Substitutions in a nanobody against a BON domain-containing protein

The target was a BON domain-containing protein from the Rhizobium/Agrobacterium group, possibly a single domain of it.

Target sequence: MLGFPAFTGHDEPGRQGHSDAATRASVESALHAAADIEAGEITVSISGSYVILEGFVRRRADVERAIEIAEGVVGRGYVRGRLLRR

Starting nanobody, numbered sequentially along the chain: QVQLQESGGGLVQAGGSLRLSCAASGNIDSIDAMGWYRQAPGKEREFVAAIFDDGFTMYADSVKGRFTISRDNAKNTVYLQMNSLKPEDTAVYYCASDYLDYWGQGTQVTVSS

Predicted complex (target, then binder):
Amino acid sequence: MLGFPAFTGHDEPGRQGHSDAATRASVESALHAAADIEAGEITVSISGSYVILEGFVRRRADVERAIEIAEGVVGRGYVRGRLLRR
Amino acid sequence: QVQLQESGGGLVQAGGSLRLSCAASGNIDSIDAMGWYRQAPGKEREFVAAIFDDGFTMYADSVKGRFTISRDNAKNTVYLQMNSLKPEDTAVYYCASDYLDYWGQGTQVTVSS
Repeated sequence: MLGFPAFTGHDEPGRQGHSDAATRASVESALHAAADIEAGEITVSISGSYVILEGFVRRRADVERAIEIAEGVVGRGYVRGRLLRR
Repeated sequence: QVQLQESGGGLVQAGGSLRLSCAASGNIDSIDAMGWYRQAPGKEREFVAAIFDDGFTMYADSVKGRFTISRDNAKNTVYLQMNSLKPEDTAVYYCASDYLDYWGQGTQVTVSS
């Protein structure tokens, strides 16, 4: 099982000229690799320069954790959380 | 510390429309999202629709194209416009906020065939 992709440290903030599919896959991989959250009801999509996390989580703390994981991939401020608890 | 009050429920024939309102008061500057959940007798509570503080909306598949959620920020009120109502939409509708930490009392919607 893979950890976070290694394109952190790129000179430009946020998402770079990577394909949307590659970016989405990297974020999905990071979310599913994290042992401390259940990512099964989270859908990852790209809207402009933002990664969108949409769906449902079980715990309130999972909202913040999912955003933090995704920001580790694409950069701080380039993730939008659309997560609800159920 | 947040109070939610629903209104607008009632009895309507299939194919009809209703508009639900949810007024929020109290410490509302901490609310990221508001939405609607519903529960029919003998069934689990289910998500219906939500609107986030940036205007993004989410809908359950069963209501897409028929229900519209909106917000009036000046009144701290969220609306659910329900069109093309079906008997299976019959339920108590609850307004909820911020990860289900706050709930309204519920408003009954009954759709007759």

Every binding effect described here, like every structure, was predicted by computer rather than measured.

Design 1 made the substitution Y99D in CDR3, where the binder's Tyr99 rested against the target's Arg60, Val63, Leu84 and Arg85. It was predicted to be tolerated, and the starting nanobody remained the baseline. Asp99 lost the packing against Val63, Leu84 and Arg85, but formed a salt bridge with Arg60 and a backbone hydrogen bond to Arg85. The polar gains may have offset the lost packing.

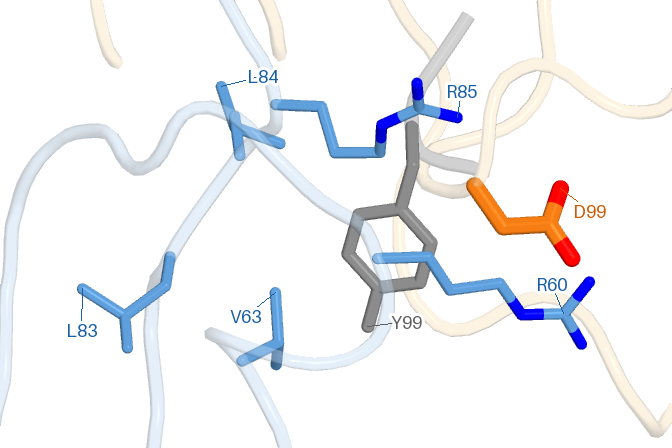
Y99D, with the old side chain in gray, the new one in orange, and target residues including Arg60, Val63 and Arg85 in blue. Dashes in these pictures mark polar contacts in a single prediction; only those that persist from model to model count as bonds in the text.

Design 2 combined D54W, D98Y and L100W. The binder's Asp54, in CDR2, formed a salt bridge with target Arg82, while in CDR3 Asp98 grazed target Arg60 and Leu100 lay against target Arg85. The design scored below the baseline and could not be placed reliably on the target. Replacing acids with bulky rings beside arginines may have cost charge attraction, though no single substitution could be blamed.

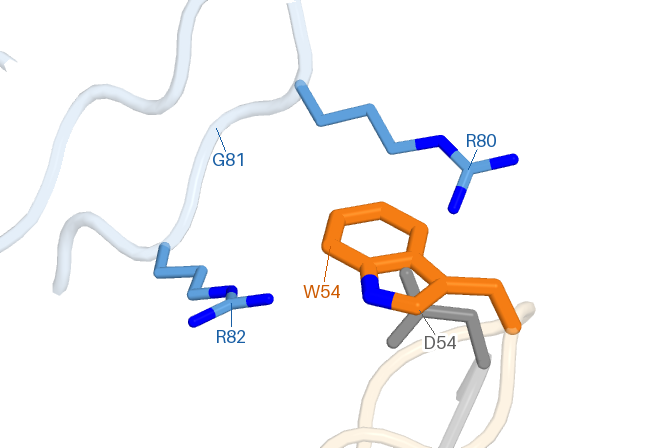
D54W beside target Arg80, Gly81 and Arg82.

Design 3 brought together F56Y, Y99I and L100Q. The binder's Phe56, in CDR2, leaned on target Glu54 and Arg82, Tyr99 covered the patch around target Arg60 and Val63, and Leu100 met target Arg85. This was a better predicted binder, and all three substitutions entered the baseline. Tyr56 kept the ring's contacts and added a hydrogen bond to Glu54, whereas Ile99 touched only Arg60 and Gln100 just brushed Arg85. The new hydroxyl was a plausible source of the gain, but was not tested alone.

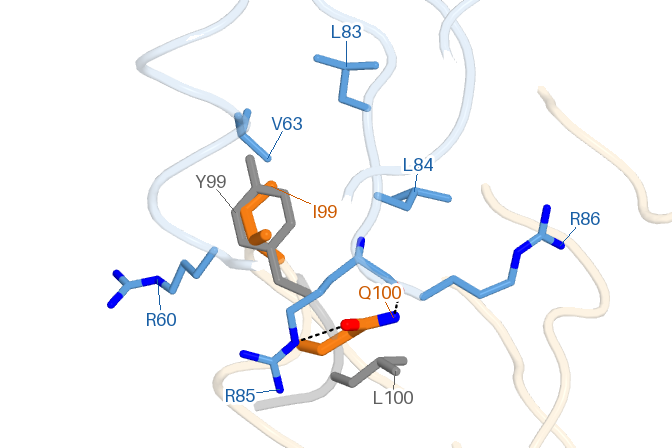
Y99I and L100Q near target Arg60, Val63, Leu84 and Arg85.

Design 4 tried D29F at a CDR1 position with no lasting contact with the target. It scored level with the baseline and was not kept. Phe29 found no steady partner either, which probably explains why so different a side chain mattered so little.

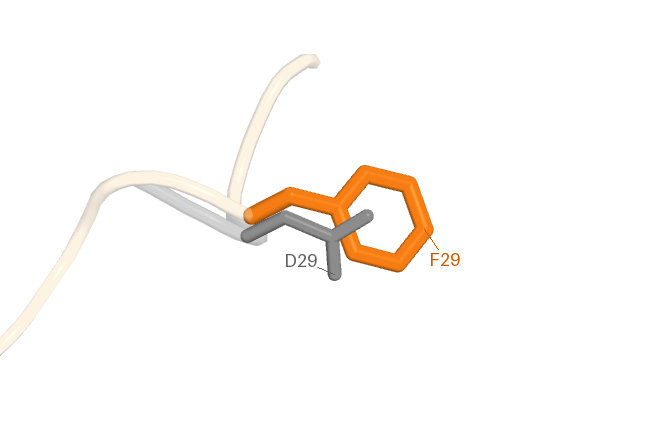
D29F, with the old binder laid onto the new pose and no target residue close enough to be drawn.

In design 5, Y56L replaced the tyrosine that hydrogen-bonded to target Glu54 and lay against both it and Arg82. The substitution was expected to hurt, and the modelled binding position became uncertain. Leucine has neither a hydroxyl nor a flat ring, so hydrophobic bulk alone seemed insufficient here.

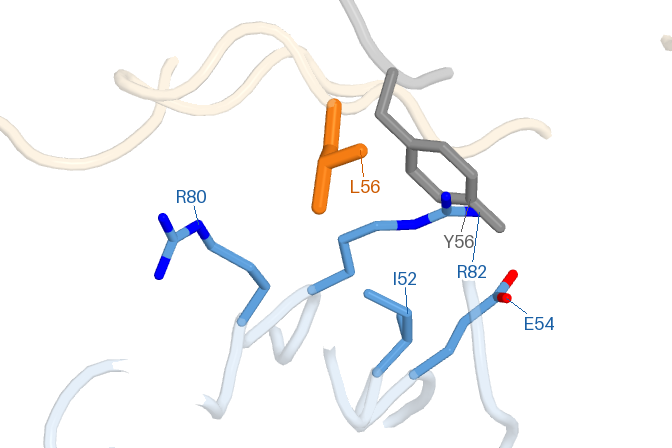
Y56L near target Ile52, Glu54 and Arg82.

Design 6 changed CDR2 with F52G, D54S and Y56G. The binder's Phe52 sat against target Arg82 and Leu84, Asp54 paired with Arg82, and Tyr56 bonded to target Glu54. The combination was predicted to be severely damaging. No dependable complex emerged, probably because these small residues gave up much of the loop's hold around Arg82, and the glycines may also have loosened the loop.

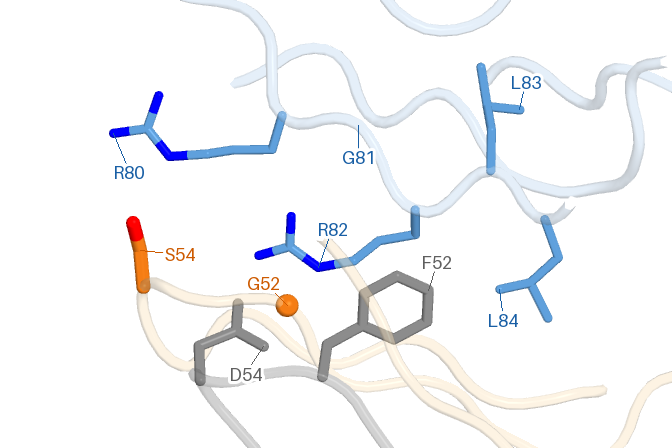
F52G and D54S beside target Arg82, Leu83 and Leu84.

Design 7 paired A50L with Y56R in CDR2, where Ala50 touched target Leu84 and Tyr56 spanned target Glu54 and Arg82. It scored far below the baseline, with no trustworthy arrangement of the two proteins. Leucine may have been too large for alanine's space, or the new arginine may have been repelled by Arg82.

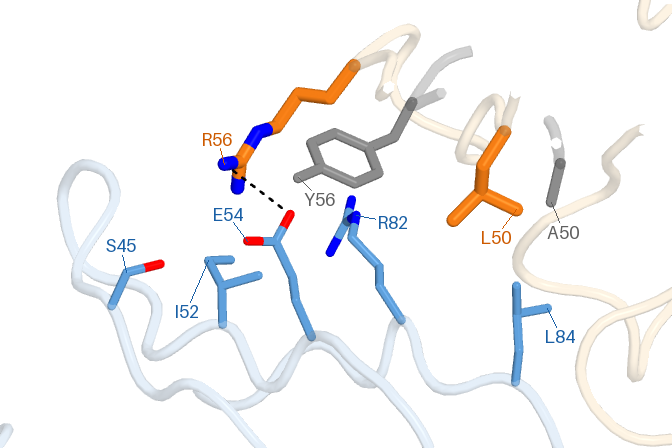
Y56R and A50L near target Glu54, Arg82 and Leu84.

Design 8 carried F52L and M58Q. The binder's Phe52 contacted target Arg82 and Leu84, and Met58, also in CDR2, reached across target Glu54, Phe56, Arg82 and Leu84. The result was a much poorer predicted binder whose placement was unresolved. A smaller residue at 52 and a polar one at 58 may together have thinned the hydrophobic cover over Leu84.

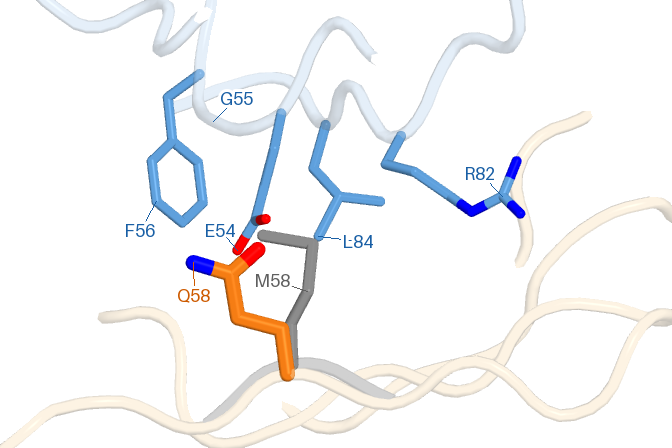
M58Q, with the variant laid onto the earlier design's pose, near target Glu54, Phe56, Arg82 and Leu84.

Design 9 made only D54N, at the aspartate paired with target Arg82. This was predicted to be damaging and left the docking in doubt. Asparagine has nearly the shape of aspartate but no charge, so the comparison suggested that the salt bridge itself mattered.

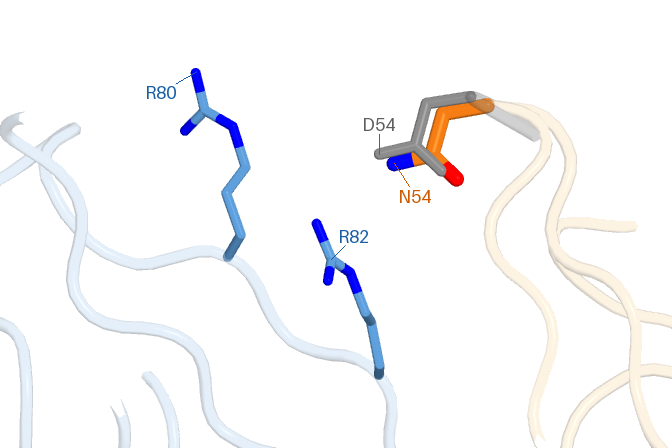
D54N beside target Arg80 and Arg82.

Design 10 introduced A33V in CDR1, where alanine only just reached target Leu84. The substitution was predicted to be advantageous and joined the baseline. Val33 made firmer contact with Leu84, and CDR3 gained contacts too: Ile99 now met Leu84, while Asp98 and Gln100 made backbone hydrogen bonds to target Arg60 and Arg85, respectively. Two extra methyl groups probably filled a gap and helped the neighboring loop settle.

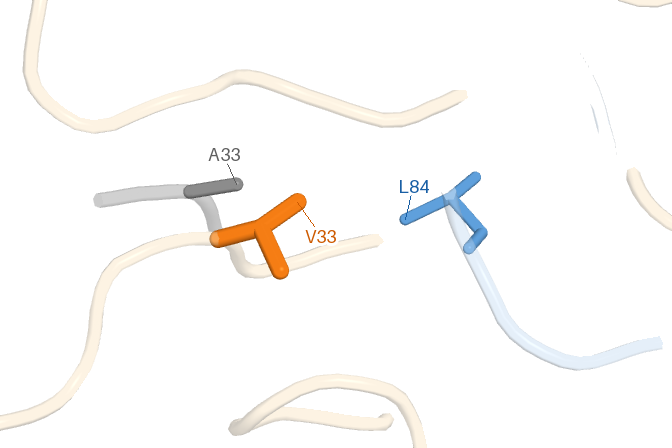
A33V next to target Leu84.

Design 11 joined F52L to Q100N. The binder's Phe52 lay against target Arg82 and Leu84, while Gln100 rested on target Arg85 and hydrogen-bonded with it. The pair scored below the baseline. Leu52 kept Arg82 but lost Leu84, and Asn100 retained only a hydrogen bond to the backbone of Arg85. Both replacements were smaller, and either may have fallen short of its partner.

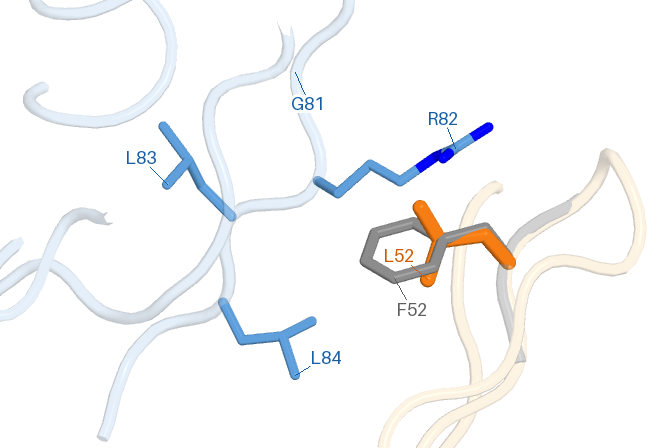
F52L beside target Arg82, Leu83 and Leu84.

Design 12 made the single substitution F52W, again at the ring touching target Arg82 and Leu84. It scored above the baseline and was carried forward. Trp52 had the same partners, so no new contact explained the gain. Its broader ring may have covered the leucine more fully and offered the arginine a better surface for a cation-pi interaction.

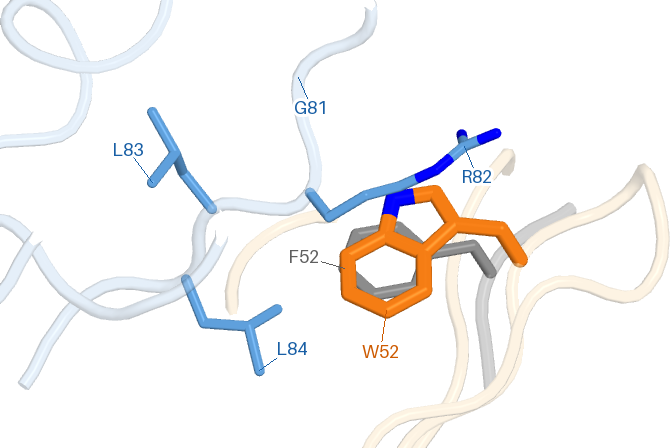
F52W beside target Arg82, Leu83 and Leu84.

Design 13 combined Y56S, D98L and D101K. Tyr56 contacted target Glu54 and Arg82, and in CDR3 Asp98 formed a salt bridge with target Arg60, while Asp101 did so with both Arg60 and Arg85. These changes were expected to hurt badly, and the binder took up no convincing position. Losing the ring, removing both acids and bringing a lysine near the arginines could each have contributed.

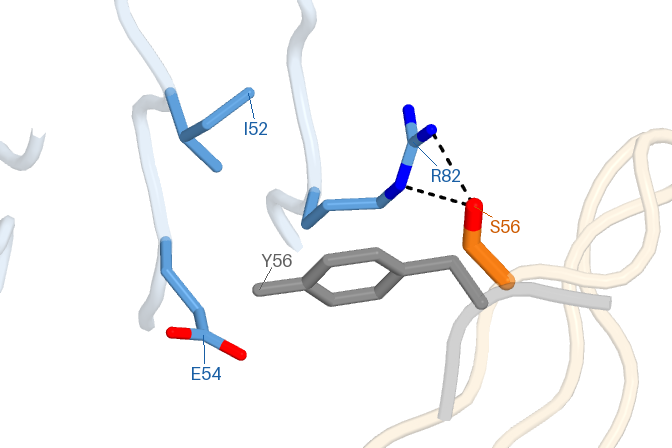
Y56S near target Ile52, Glu54 and Arg82.

Design 14 carried W52F, I99N and Q100D. Trp52 covered target Arg82 and Leu84, Ile99 touched target Val63 and Leu84, and Gln100 lay along target Arg85. It scored far below the baseline. Phe52 kept the same partners and Asp100 gained a salt bridge with Arg85, but Asn99 lost Val63 and position 100 lost its hydrogen bond to the backbone of Arg85. Undoing F52W probably explained part of the drop, and the added salt bridge did not rescue the combination.

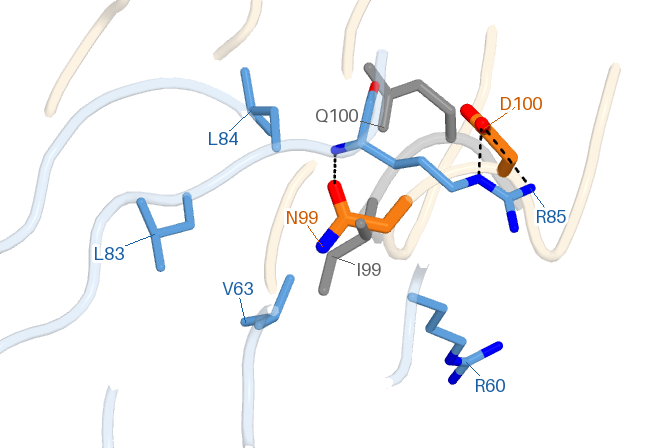
I99N and Q100D near target Val63, Leu84 and Arg85.

Design 15 paired I28T with D101Y. Ile28, in CDR1, had no persistent target contact, whereas Asp101 formed salt bridges with target Arg60 and Arg85. The pair was predicted to be advantageous, and both substitutions passed into the baseline. Thr28 still had no steady partner, Tyr101 lay against Arg60, and the binder's framework Tyr37 gained contact with target Arg86. A ring against arginine may have compensated for the lost salt bridges, although an indirect effect of Thr28 could not be excluded.

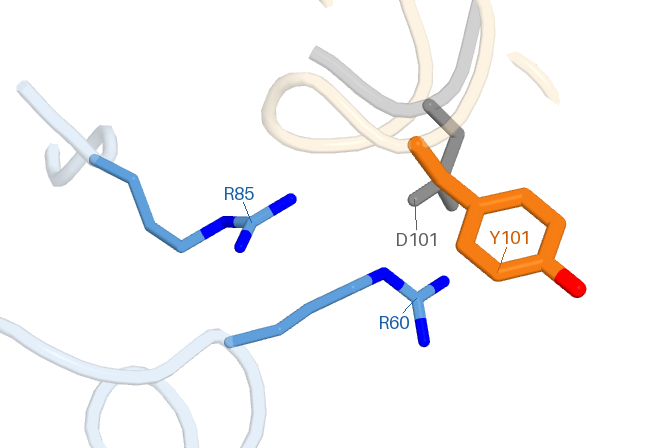
D101Y beside target Arg60 and Arg85.

Design 16 tested Y56M, where the tyrosine hydrogen-bonded to target Glu54 and rested on target Arg82. This gave a poorer predicted binder. Met56 still touched Arg82, but the hydrogen bond disappeared, as did the contact between binder Tyr37 and target Arg86. As with leucine, a nonpolar chain apparently could not do the whole job of tyrosine.

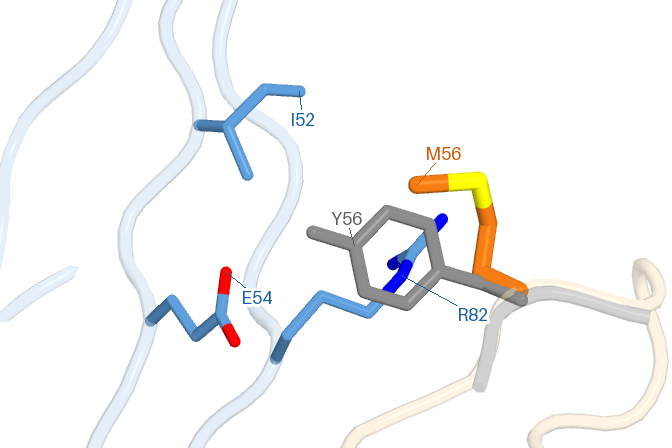
Y56M near target Ile52, Glu54 and Arg82.

Design 17 made D54L, Y56N and D98E. The binder's Asp54 and Asp98 were paired with target Arg82 and Arg60, respectively, and Tyr56 bonded to target Glu54. The set was predicted to be highly damaging, and no reliable binding geometry was found. Changes at 54 and 56 had each been unfavorable alone, so the result said little about the longer acid at 98.

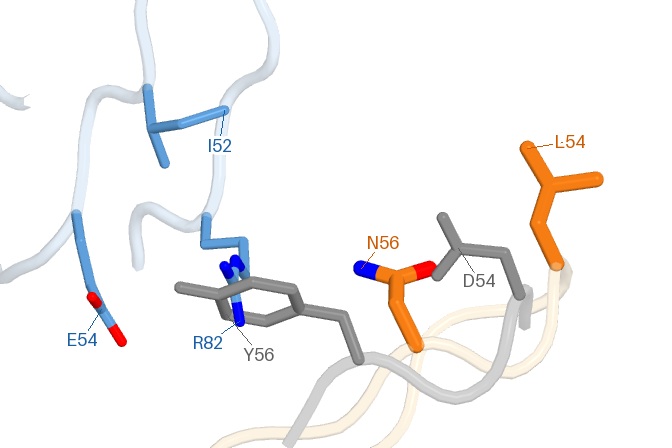
Y56N and D54L near target Ile52, Glu54 and Arg82.

Design 18 applied Y56D to the tyrosine lying between target Glu54 and Arg82. The substitution was expected to hurt and was not kept. Asp56 stayed against Arg82 and formed a salt bridge with it, but lost the hydrogen bond to Glu54. A negative charge near that glutamate, together with the missing ring, probably outweighed the new attraction.

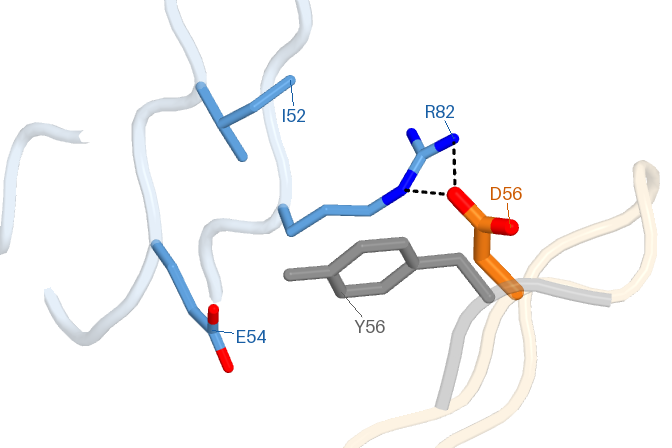
Y56D near target Ile52, Glu54 and Arg82.

The best design overall was design 15, carrying I28T, A33V, F52W, F56Y, Y99I, L100Q and D101Y. It was a far better predicted binder than the starting nanobody, although its modelled interface was only moderately certain.

Final sequence: QVQLQESGGGLVQAGGSLRLSCAASGNTDSIDVMGWYRQAPGKEREFVAAIWDDGYTMYADSVKGRFTISRDNAKNTVYLQMNSLKPEDTAVYYCASDIQYYWGQGTQVTVSS

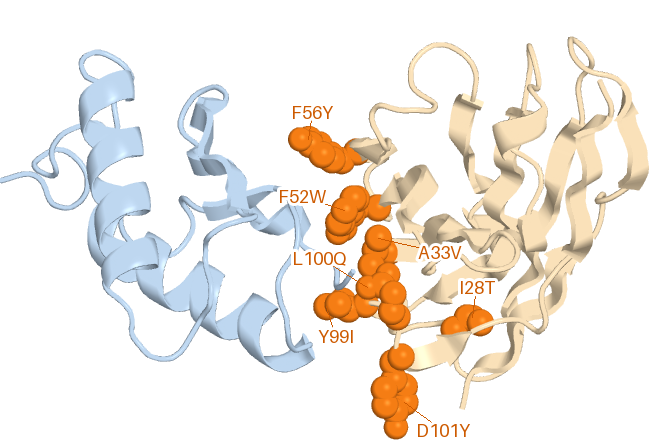
The whole final complex, with the target in pale blue, the binder in pale orange and the side chains that differ from the start as orange spheres.

The predictions favored close hydrophobic cover of target Leu84, supplied by the binder's Val33, Phe47, Trp52, Met58 and Ile99, with Phe47 and Met58 also meeting target Phe56. Modest enlargement was predicted to help at binder positions 33 and 52. Around target Arg82, the preference was for a large aromatic ring at 52, a negative charge at 54, and a tyrosine at 56 able to hydrogen-bond to target Glu54.

Toward target Arg60, Val63 and Arg85, the favored binder offered an acid at 98, isoleucine at 99, a hydrogen-bonding glutamine at 100 and a ring at 101, though these were not established individually. Its framework Tyr37 and Arg45 hydrogen-bonded to the backbone of target Arg85 and Arg86, respectively. The predictions argued against neutralizing Asp54, replacing Tyr56 with a nonaromatic residue, or shrinking the ring at 52. They also gave no support for simply adding acids to face this arginine-rich surface, since none of the designs that introduced a new acid scored above its baseline.